# Design review of a minibinder against a DddA-like deaminase

The starting design was a helical minibinder of 76 residues, set against a DddA-like double-stranded DNA deaminase toxin from Micromonosporaceae.

Starting design: HRFDAERIERILDRLEEEIDEDDEEADAYELMIEGIRESLRAGNDPGVRFAISNLVENAKDEDDPDVQELRRILQQ

Target: MPEGLTDAARDLPRRQAKDPTSGVALIGGERIPMRSGRDPDAAADLKPAYKLIATTTDHLEAKLAARMRRDHITQAAVVTNNPPCDYTPYGCEKILSRLLPAGARLAVYVRDDDGQVRHWRTYTGNGRAIA

In silico complex, binder last:
Amino acid sequence: MPEGLTDAARDLPRRQAKDPTSGVALIGGERIPMRSGRDPDAAADLKPAYKLIATTTDHLEAKLAARMRRDHITQAAVVTNNPPCDYTPYGCEKILSRLLPAGARLAVYVRDDDGQVRHWRTYTGNGRAIA
Amino acid sequence: HRFDAERIERILDRLEEEIDEDDEEADAYELMIEGIRESLRAGNDPGVRFAISNLVENAKDEDDPDVQELRRILQQ
């Protein structure tokens, strides 16, 4: 995990039932607090077929991917207090690379309730969902 | 409602073979097909219904017999 996220990972809240996922992104040395939750603009630049299946755009990682598309960010890291979803159909594990700009990289780290941080995955974008 | 996984898989195999690889949305159709397969394997009946509905709503040929069969399955 990048050193710039060490304190953020420690300070993430413990997740209670019904809490949104919380995280902090690191983009060019800047730390940006992030949360899951509805953002109707997160799918605005996706192909029509992907807008219909984009229930994952409420997820923190998908919202970060939308920011990366909008702001032309090619590298980011994020630490969260809940792993990316892998449910069927169209969980983040399946769809996130398609939401990221082609060649862009997003490194995801997860802090558990015991305070331990692990590297979840680094996603490389293929841009296939982008209109 | 329980879904007949073998019947649905055979329909999906035919639809997958019919995908026009030059269609810029071919990737999205493949993802929709795989979403149905994964939901079937997981026993996620609401997910199967949702994924079939998405495929049917995005079908290029509404009169395709396989698309119509999926519509009939949704009505069960």
């Amino acid at each position: 995990m990048p050193e710039g996220l060490t304190d953020a990972a420690r300070d993430l809240p413990r997740r209670q039932a019904k809490d949104p996922t919380s995280g902090v992104a690191l983009i060019g040395g800047e730390r940006i607090p992030m949360r899951s939750g509805r953002d109707p603009d997160a799918a605005a630049d996706l192909k029509p077929a992907y807008k219909l299946i984009a229930t994952t755009t409420d997820h923190l990682e998908a919202k970060l991917a939308a920011r990366m598309r909008r702001d032309h960010i090619t590298q980011a890291a994020v630490v969260t207090n809940n792993p990316p979803c892998d449910y069927t159909p169209y969980g983040c594990e399946k769809i996130l690379s398609r939401l990221l700009p082609a060649g862009a990289r997003l490194a995801v780290y997860v802090r558990d309730d015991d305070g331990q941080v692990r590297h979840w995955r680094t996603y490389t974008g293929n841009g296939r969902a982008i209109a | 409602h329980r879904f007949d996984a073998e019947r649905i898989e055979r329909i999906l195999d035919r639809l997958e073979e019919e995908i026009d690889e030059d269609d810029e949305e071919a990737d999205a159709y493949e993802l929709m097909i795989e979403g149905i397969r994964e939901s079937l394997r997981a026993g996620n009946d609401p997910g199967v219904r949702f994924a079939i509905s998405n495929l049917v709503e995005n079908a290029k040929d509404e009169d395709d017999p396989d698309v119509q069969e999926l519509r009939r399955i949704l009505q069960q």

All structures were predicted, and every judgment of binding was computed from them rather than measured.

The binder's second helix lay across a helical patch of the target. Binder Asp27 formed a hydrogen bond with target Tyr50 and salt bridges with Arg98 and Arg128, while binder Ala28, Leu31 and Met32 covered the surface around target Ala49, Tyr50 and Ile53. Binder Glu38 paired with target Lys94. In a nearby target loop, Thr88 formed hydrogen bonds with binder Ser39 and Asn44, and Pro89 met Phe50 and Ala51 of the binder's third helix.

## Gly47Phe, Asn54His and Asn58Ala

The variant carrying Gly47Phe, Asn54His and Asn58Ala ranked far better than the start and became the best design so far. In the third helix, Gly47 had only grazed target Pro89, whereas phenylalanine lay against Tyr87, Thr88 and Pro89. Binder His54 turned marginal contacts into packing against target Leu52, Thr56 and Tyr90, with a hydrogen bond to Tyr90. Position 58 stayed peripheral.

Elsewhere, binder Glu25 engaged target Lys47 and Ala49, while polar links to Thr88 and Lys94 were lost. Covering more nonpolar surface probably outweighed those losses, though no single substitution can take the credit.

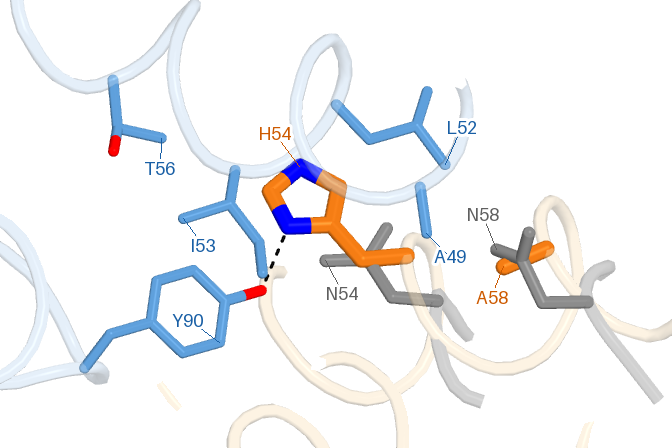
Asn54His and Asn58Ala, with old side chains gray and new ones orange, beside target Ala49, Leu52, Thr56 and Tyr90 in blue. Each close-up shows one of several predicted models, with close polar atoms joined by dashes; some don't hold up in repeat predictions, and the text doesn't count them.

## Glu25Asn and Gly35Ala

Glu25Asn with Gly35Ala was disfavored by the calculation, and neither was kept. In the binder's loop, Asn25 preserved the hydrogen bond to the backbone of target Ala49 but shifted from Lys47 to Pro48, and binder Glu24 lost its backbone hydrogen bond to that lysine. Binder Ala35 added contact with target Pro89 and Tyr90, so the cost may have come from loosening the loop.

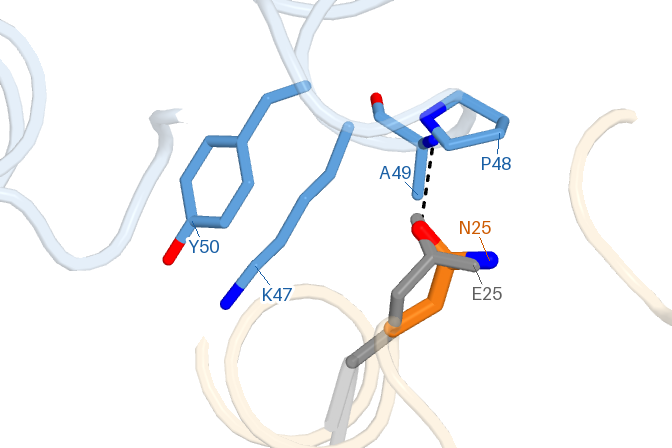
Glu25Asn beside target Lys47, Pro48 and Ala49.

## Leu31Met and Glu57Asp

Together, Leu31Met and Glu57Asp ranked far worse than the best design so far. Methionine still met target Tyr50 and Arg98 but exchanged Lys94 for Tyr90 and Ile95. The shorter Asp57 hardly reached target Leu52, which also lost contact with binder Met32. Uncovering that leucine and introducing a more flexible side chain at 31 were both plausible costs.

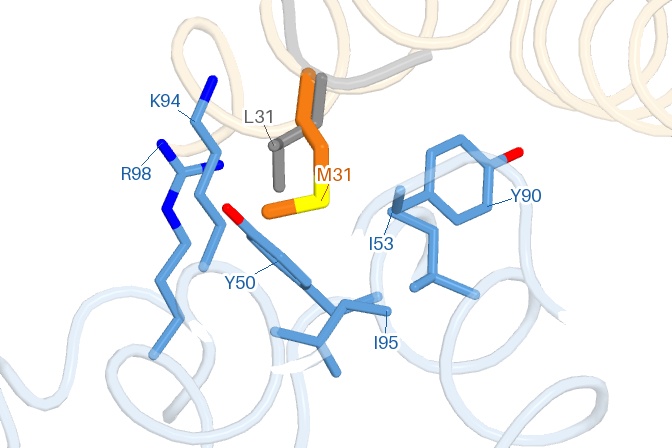
Leu31Met among target Tyr50, Tyr90, Lys94, Ile95 and Arg98.

## Glu25Gln and Phe47Lys

The calculation strongly disfavored Glu25Gln with Phe47Lys. Binder Gln25, like asparagine, left target Lys47 for Pro48. The binder's new lysine touched the same target residues as the phenylalanine, Tyr87 through Pro89, but a charged, flexible chain probably covered them less well than a flat ring. The salt bridge from binder Asp27 to target Arg128 also disappeared.

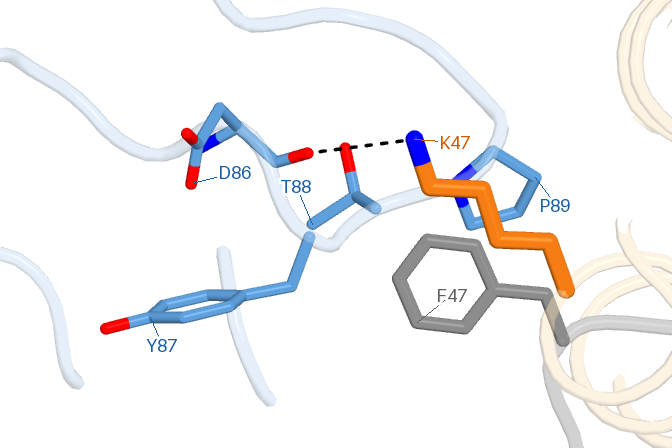
Phe47Lys against target Tyr87, Thr88 and Pro89.

## Glu38Asp and Ala51Val

The combination of Glu38Asp and Ala51Val was expected to help, and both were carried forward. Neither acid at position 38 held a steady target contact. Valine met target Pro89 and Tyr90 as alanine had, and its extra methyl groups may have fitted more snugly against those rings. The gain came despite the loss of binder Asp27's salt bridge to target Arg128.

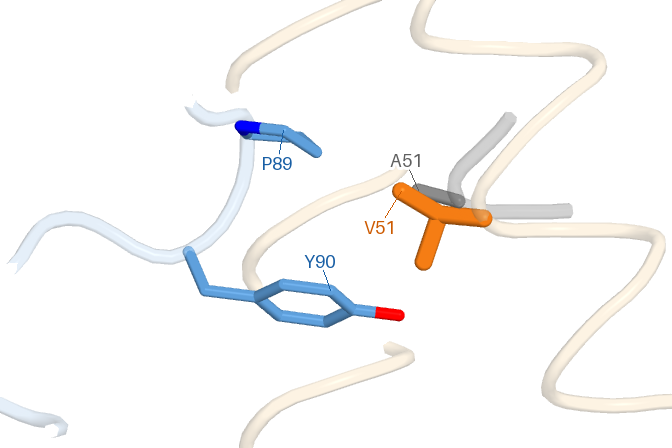
Ala51Val beside target Pro89 and Tyr90.

## Asp27Glu, Phe50Val and Glu57Arg

Asp27Glu, Phe50Val and Glu57Arg left the ranking essentially unchanged and were not adopted. The longer Glu27 paired with both target Arg98 and Arg128 and kept the hydrogen bond to Tyr50. Binder Val50 lost target Thr56 and only brushed Pro89, so gains and losses may have cancelled. Position 57 stayed against target Leu52 despite its reversed charge.

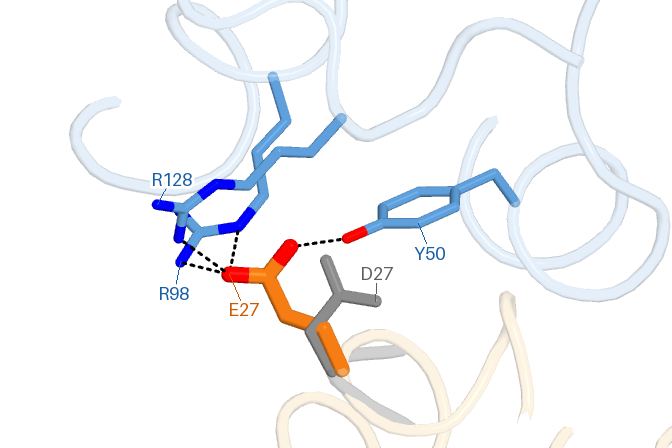
Asp27Glu with target Tyr50, Arg98 and Arg128.

## Ala28Val, Phe47Ile and Ala58Tyr

With Ala28Val, Phe47Ile and Ala58Tyr, the design ranked far worse. The binder could not be placed reliably, leaving no new contacts to interpret. Crowding where Ala28 had met target Tyr50, loss of the ring at binder position 47 and added bulk at 58 were all possible causes.

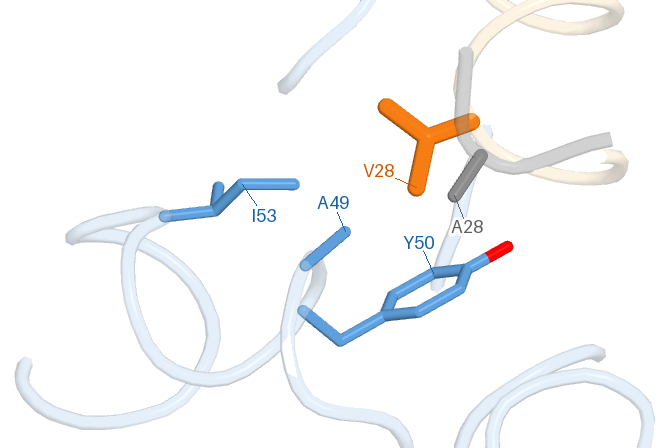
Ala28Val with target Ala49, Tyr50 and Ile53.

## Gly35Ala and Phe50Leu

The calculation favored Gly35Ala with Phe50Leu, making this the best design so far. Binder Ala35 rested against target Tyr90, where glycine had only skimmed Pro89, and alanine generally stabilizes a helix as well. Binder Leu50 kept contact with target Thr56 but gave up Pro89. The two effects were not separated, but the result suggested that Glu25Asn had been the liability in the earlier pairing with Gly35Ala.

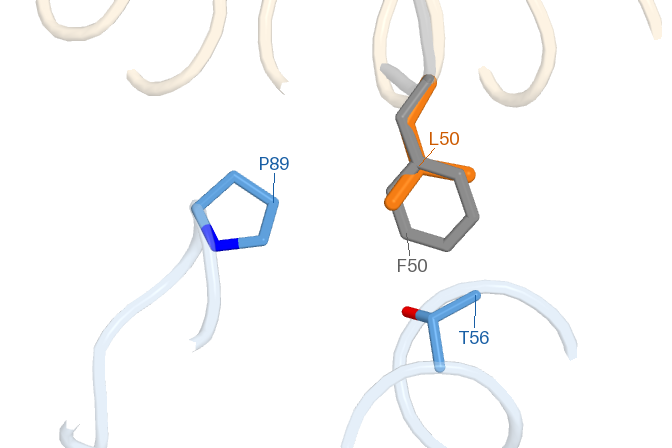
Phe50Leu near target Thr56 and Pro89.

## Leu31Asp and His54Gln

Leu31Asp with His54Gln was expected to hurt and was set aside. Binder Asp31 formed a hydrogen bond to target Tyr50 and a salt bridge to Arg98, while binder Asp27 lost its hold on that tyrosine. Gln54 formed hydrogen bonds with target Thr56, Tyr90 and the Leu52 backbone. The new polar links apparently did not repay the cost of putting a charge where leucine had been packed.

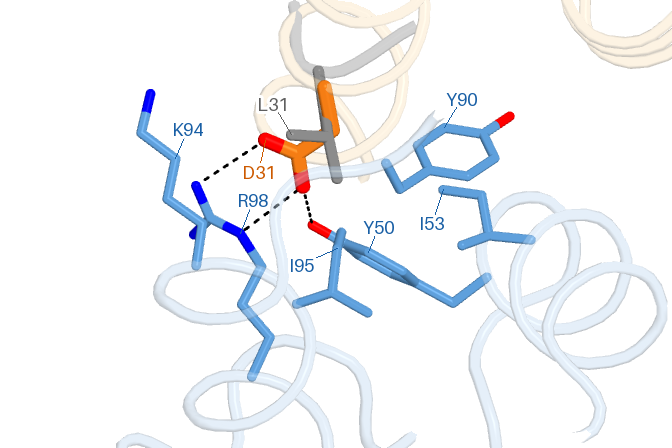
Leu31Asp among target Tyr50, Lys94, Ile95 and Arg98.

## Glu25Trp and His54Leu

The pairing of Glu25Trp and His54Leu ranked far worse. Its predicted placement was too uncertain for contacts to explain the result. Both original side chains had formed hydrogen bonds, Glu25 to the backbone of target Ala49 and His54 to target Tyr90, and these may have helped to orient the binder.

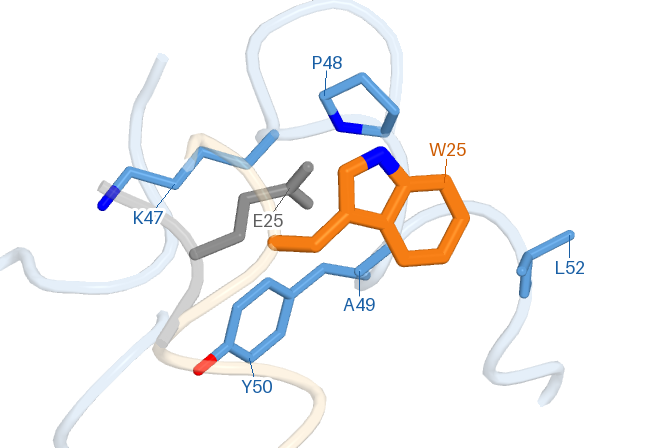
Glu25Trp with target Lys47, Pro48 and Ala49.

## Glu25Asn and Ala28Ile

Glu25Asn combined with Ala28Ile was heavily disfavored. Isoleucine spread from target Tyr50 onto Ala49 and Ile53, but its neighbors lost ground. Binder Asn25 scarcely reached target Ala49, binder Asp27 lost its salt bridge to target Arg98, and binder Met32 left target Ala49 and Leu52. Bulk at position 28 may have wedged the surfaces apart.

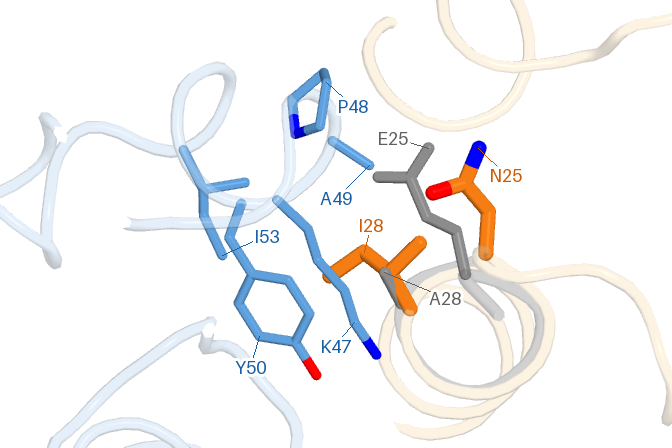
Ala28Ile and Glu25Asn beside target Lys47, Ala49, Tyr50 and Ile53.

## Asp27Met and Glu57Met

Introducing Asp27Met and Glu57Met made the design rank worse. Met27 lay against target Arg98 but lacked the aspartate's salt bridge and its hydrogen bond to Tyr50. Met57 touched target Leu52 just as glutamate had, so the missing acid at position 27 was the likelier cause.

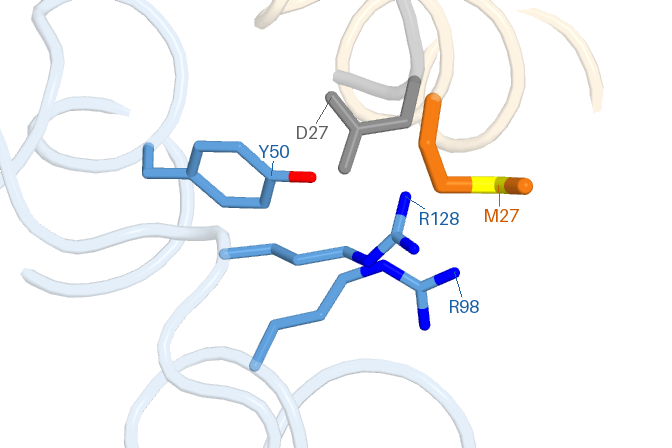
Asp27Met near target Tyr50, Arg98 and Arg128.

## Glu25Asn and Phe47His

The variant with Glu25Asn and Phe47His was disfavored. Histidine stayed against target Thr88 and Pro89, trading packing with Tyr87 for a hydrogen bond to its backbone. Binder Asn25 again lost target Lys47, and binder Glu24's hydrogen bond to it went too. Since every variant with Glu25Asn had fared poorly, the histidine's own effect remained unclear.

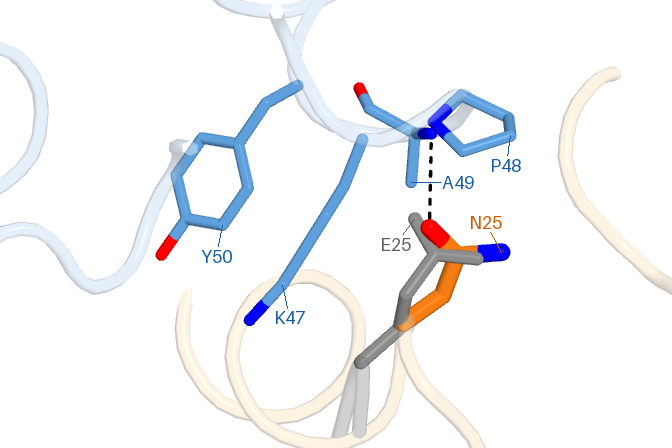
Glu25Asn near target Lys47, Pro48, Ala49 and Tyr50.

## Leu50Phe, Val51Phe and Glu57Gln

Leu50Phe, Val51Phe and Glu57Gln were together expected to hurt substantially. All three positions kept their target partners, respectively Thr56, the Pro89 and Tyr90 pair, and Leu52, but binder Phe47 lost contact with target Pro89. Earlier designs had accommodated phenylalanine at 50, which pointed to crowding by the new ring at 51.

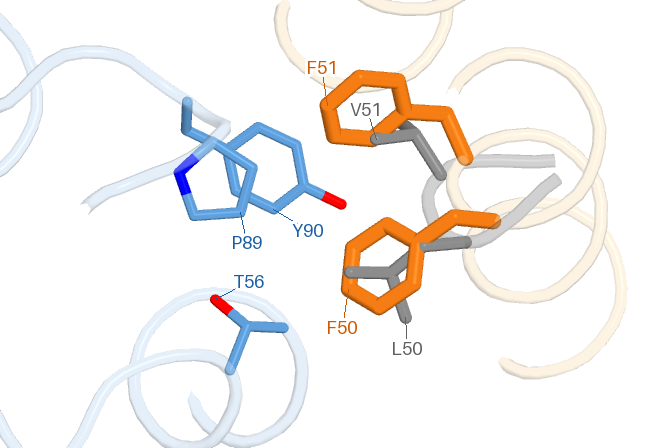
Val51Phe and Leu50Phe beside target Thr56, Pro89 and Tyr90.

## Phe47Leu and His54Phe

Phe47Leu with His54Phe ranked far below the best design so far. Leucine made only glancing contact with target Tyr87 and Thr88 and none with Pro89. Binder Phe54 lay against target Leu52 and Thr56 but lost both packing and hydrogen bonding with Tyr90. Both changes thus withdrew contact from the same target loop, a likely reason for the large drop.

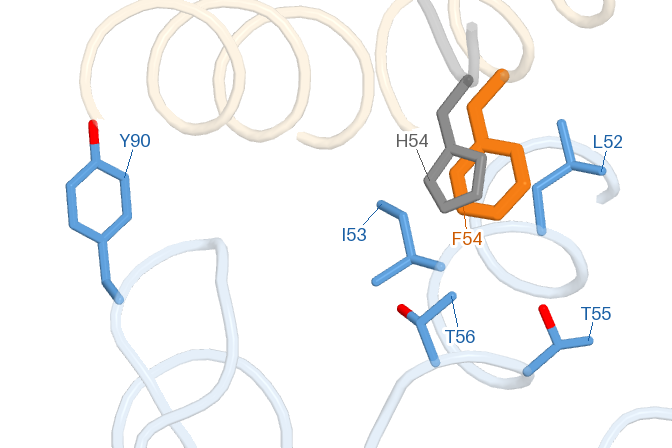
His54Phe among target Leu52, Thr56 and Tyr90.

## Ala35Glu and Val51Tyr

The calculation sharply disfavored Ala35Glu with Val51Tyr. Glu35 kept target Tyr90 and added a salt bridge to Lys94, and binder Tyr51 still met target Pro89 and Tyr90. Further polar links appeared, although binder Met32 lost target Tyr90. The contacts alone did not explain so large a drop; the bigger side chains may have overfilled the space around that tyrosine.

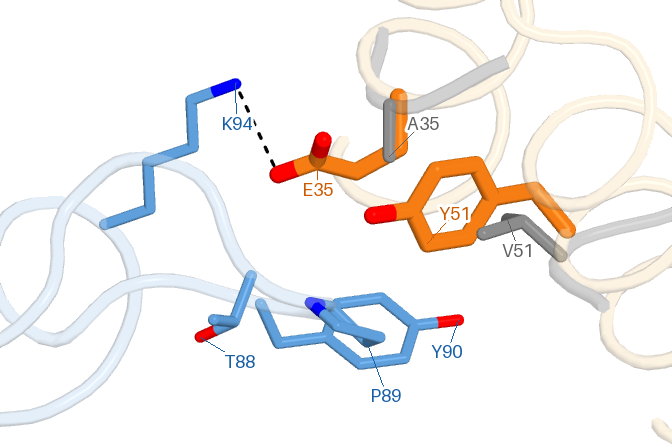
Val51Tyr and Ala35Glu with target Pro89, Tyr90 and Lys94.

## Glu24Asp, Asp27Glu and Ala28Leu

A far worse ranking followed from Glu24Asp, Asp27Glu and Ala28Leu. Asp24 nearly lost target Lys47, and binder Glu27 paired with target Arg98 and Arg128 but left Tyr50. Binder Leu28 extended onto target Ala49, which lost its hydrogen bond with binder Glu25 and its contact with binder Met32. As with isoleucine, a larger residue at 28 seemed to displace its neighbors.

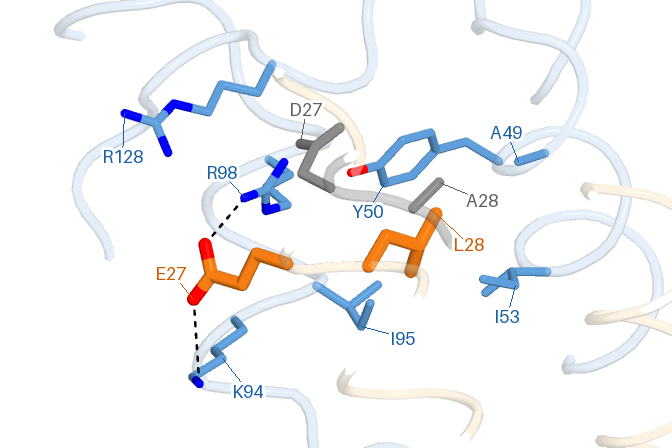
Asp27Glu and Ala28Leu beside target Ala49, Tyr50, Arg98 and Arg128.

## His54Asp and Glu57Gln

His54Asp with Glu57Gln ranked about level with the best design so far and was not retained. Aspartate preserved contact with target Leu52 and the hydrogen bond to Tyr90, adding another to Thr56. Binder Gln57 stayed against target Leu52. This suggested that hydrogen bonding at position 54 mattered more than having a ring.

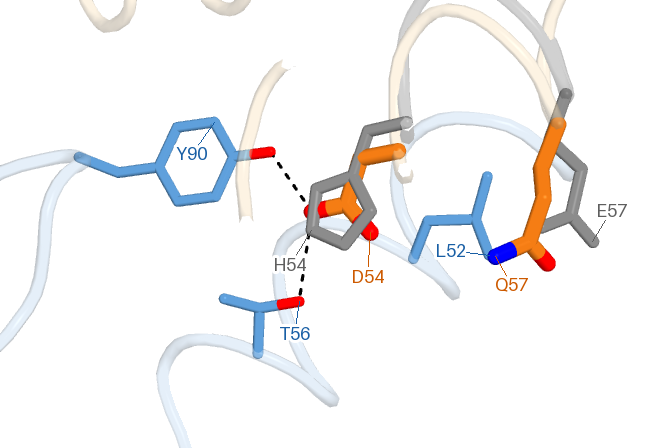
His54Asp and Glu57Gln near target Leu52, Thr56 and Tyr90.

## The resulting design and the target's preferences

The best design overall carried Gly35Ala, Glu38Asp, Gly47Phe, Phe50Leu, Ala51Val, Asn54His and Asn58Ala. It ranked far better than the start, and its interface was predicted with confidence.

Final design: HRFDAERIERILDRLEEEIDEDDEEADAYELMIEAIRDSLRAGNDPFVRLVISHLVEAAKDEDDPDVQELRRILQQ

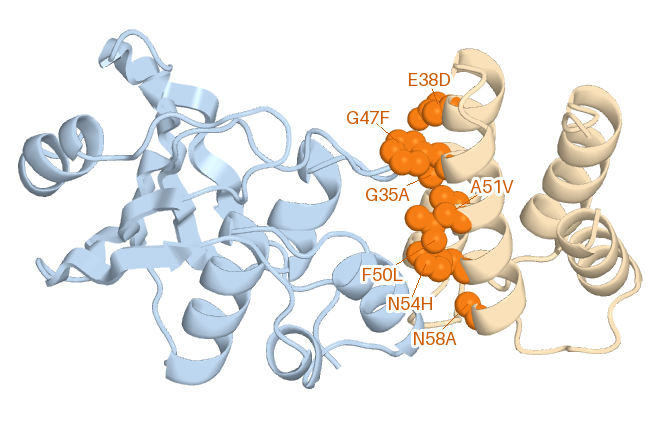
The final complex, with the target pale blue, the binder pale orange and side chains that differ from the start as orange spheres.

Because substitutions always came in groups, the preferences at individual positions are inferences. The predictions favored close coverage of the target loop from Tyr87 to Tyr90, using phenylalanine at binder position 47, valine at 51 and alanine at 35. At binder position 54 they favored a polar side chain able to hydrogen-bond to target Tyr90, such as histidine or aspartate. Leucine at binder position 50 sufficed against target Thr56, and position 57 appeared tolerant provided it reached target Leu52.

Around target Tyr50, the predictions favored a small alanine at binder position 28, leucine at 31 and an acid at 27 paired with target Arg98. Binder Glu24 and Glu25 held the region of target Lys47 and Ala49, while binder Met32, never varied, spanned both patches.

They disfavored variants with bulk at 28, aromatic rings at 51, nonpolar residues at 54, or replacements for binder Glu25, Leu31 or Phe47. Extra salt bridges to target Lys94 or Arg128 did not make up for disturbed packing.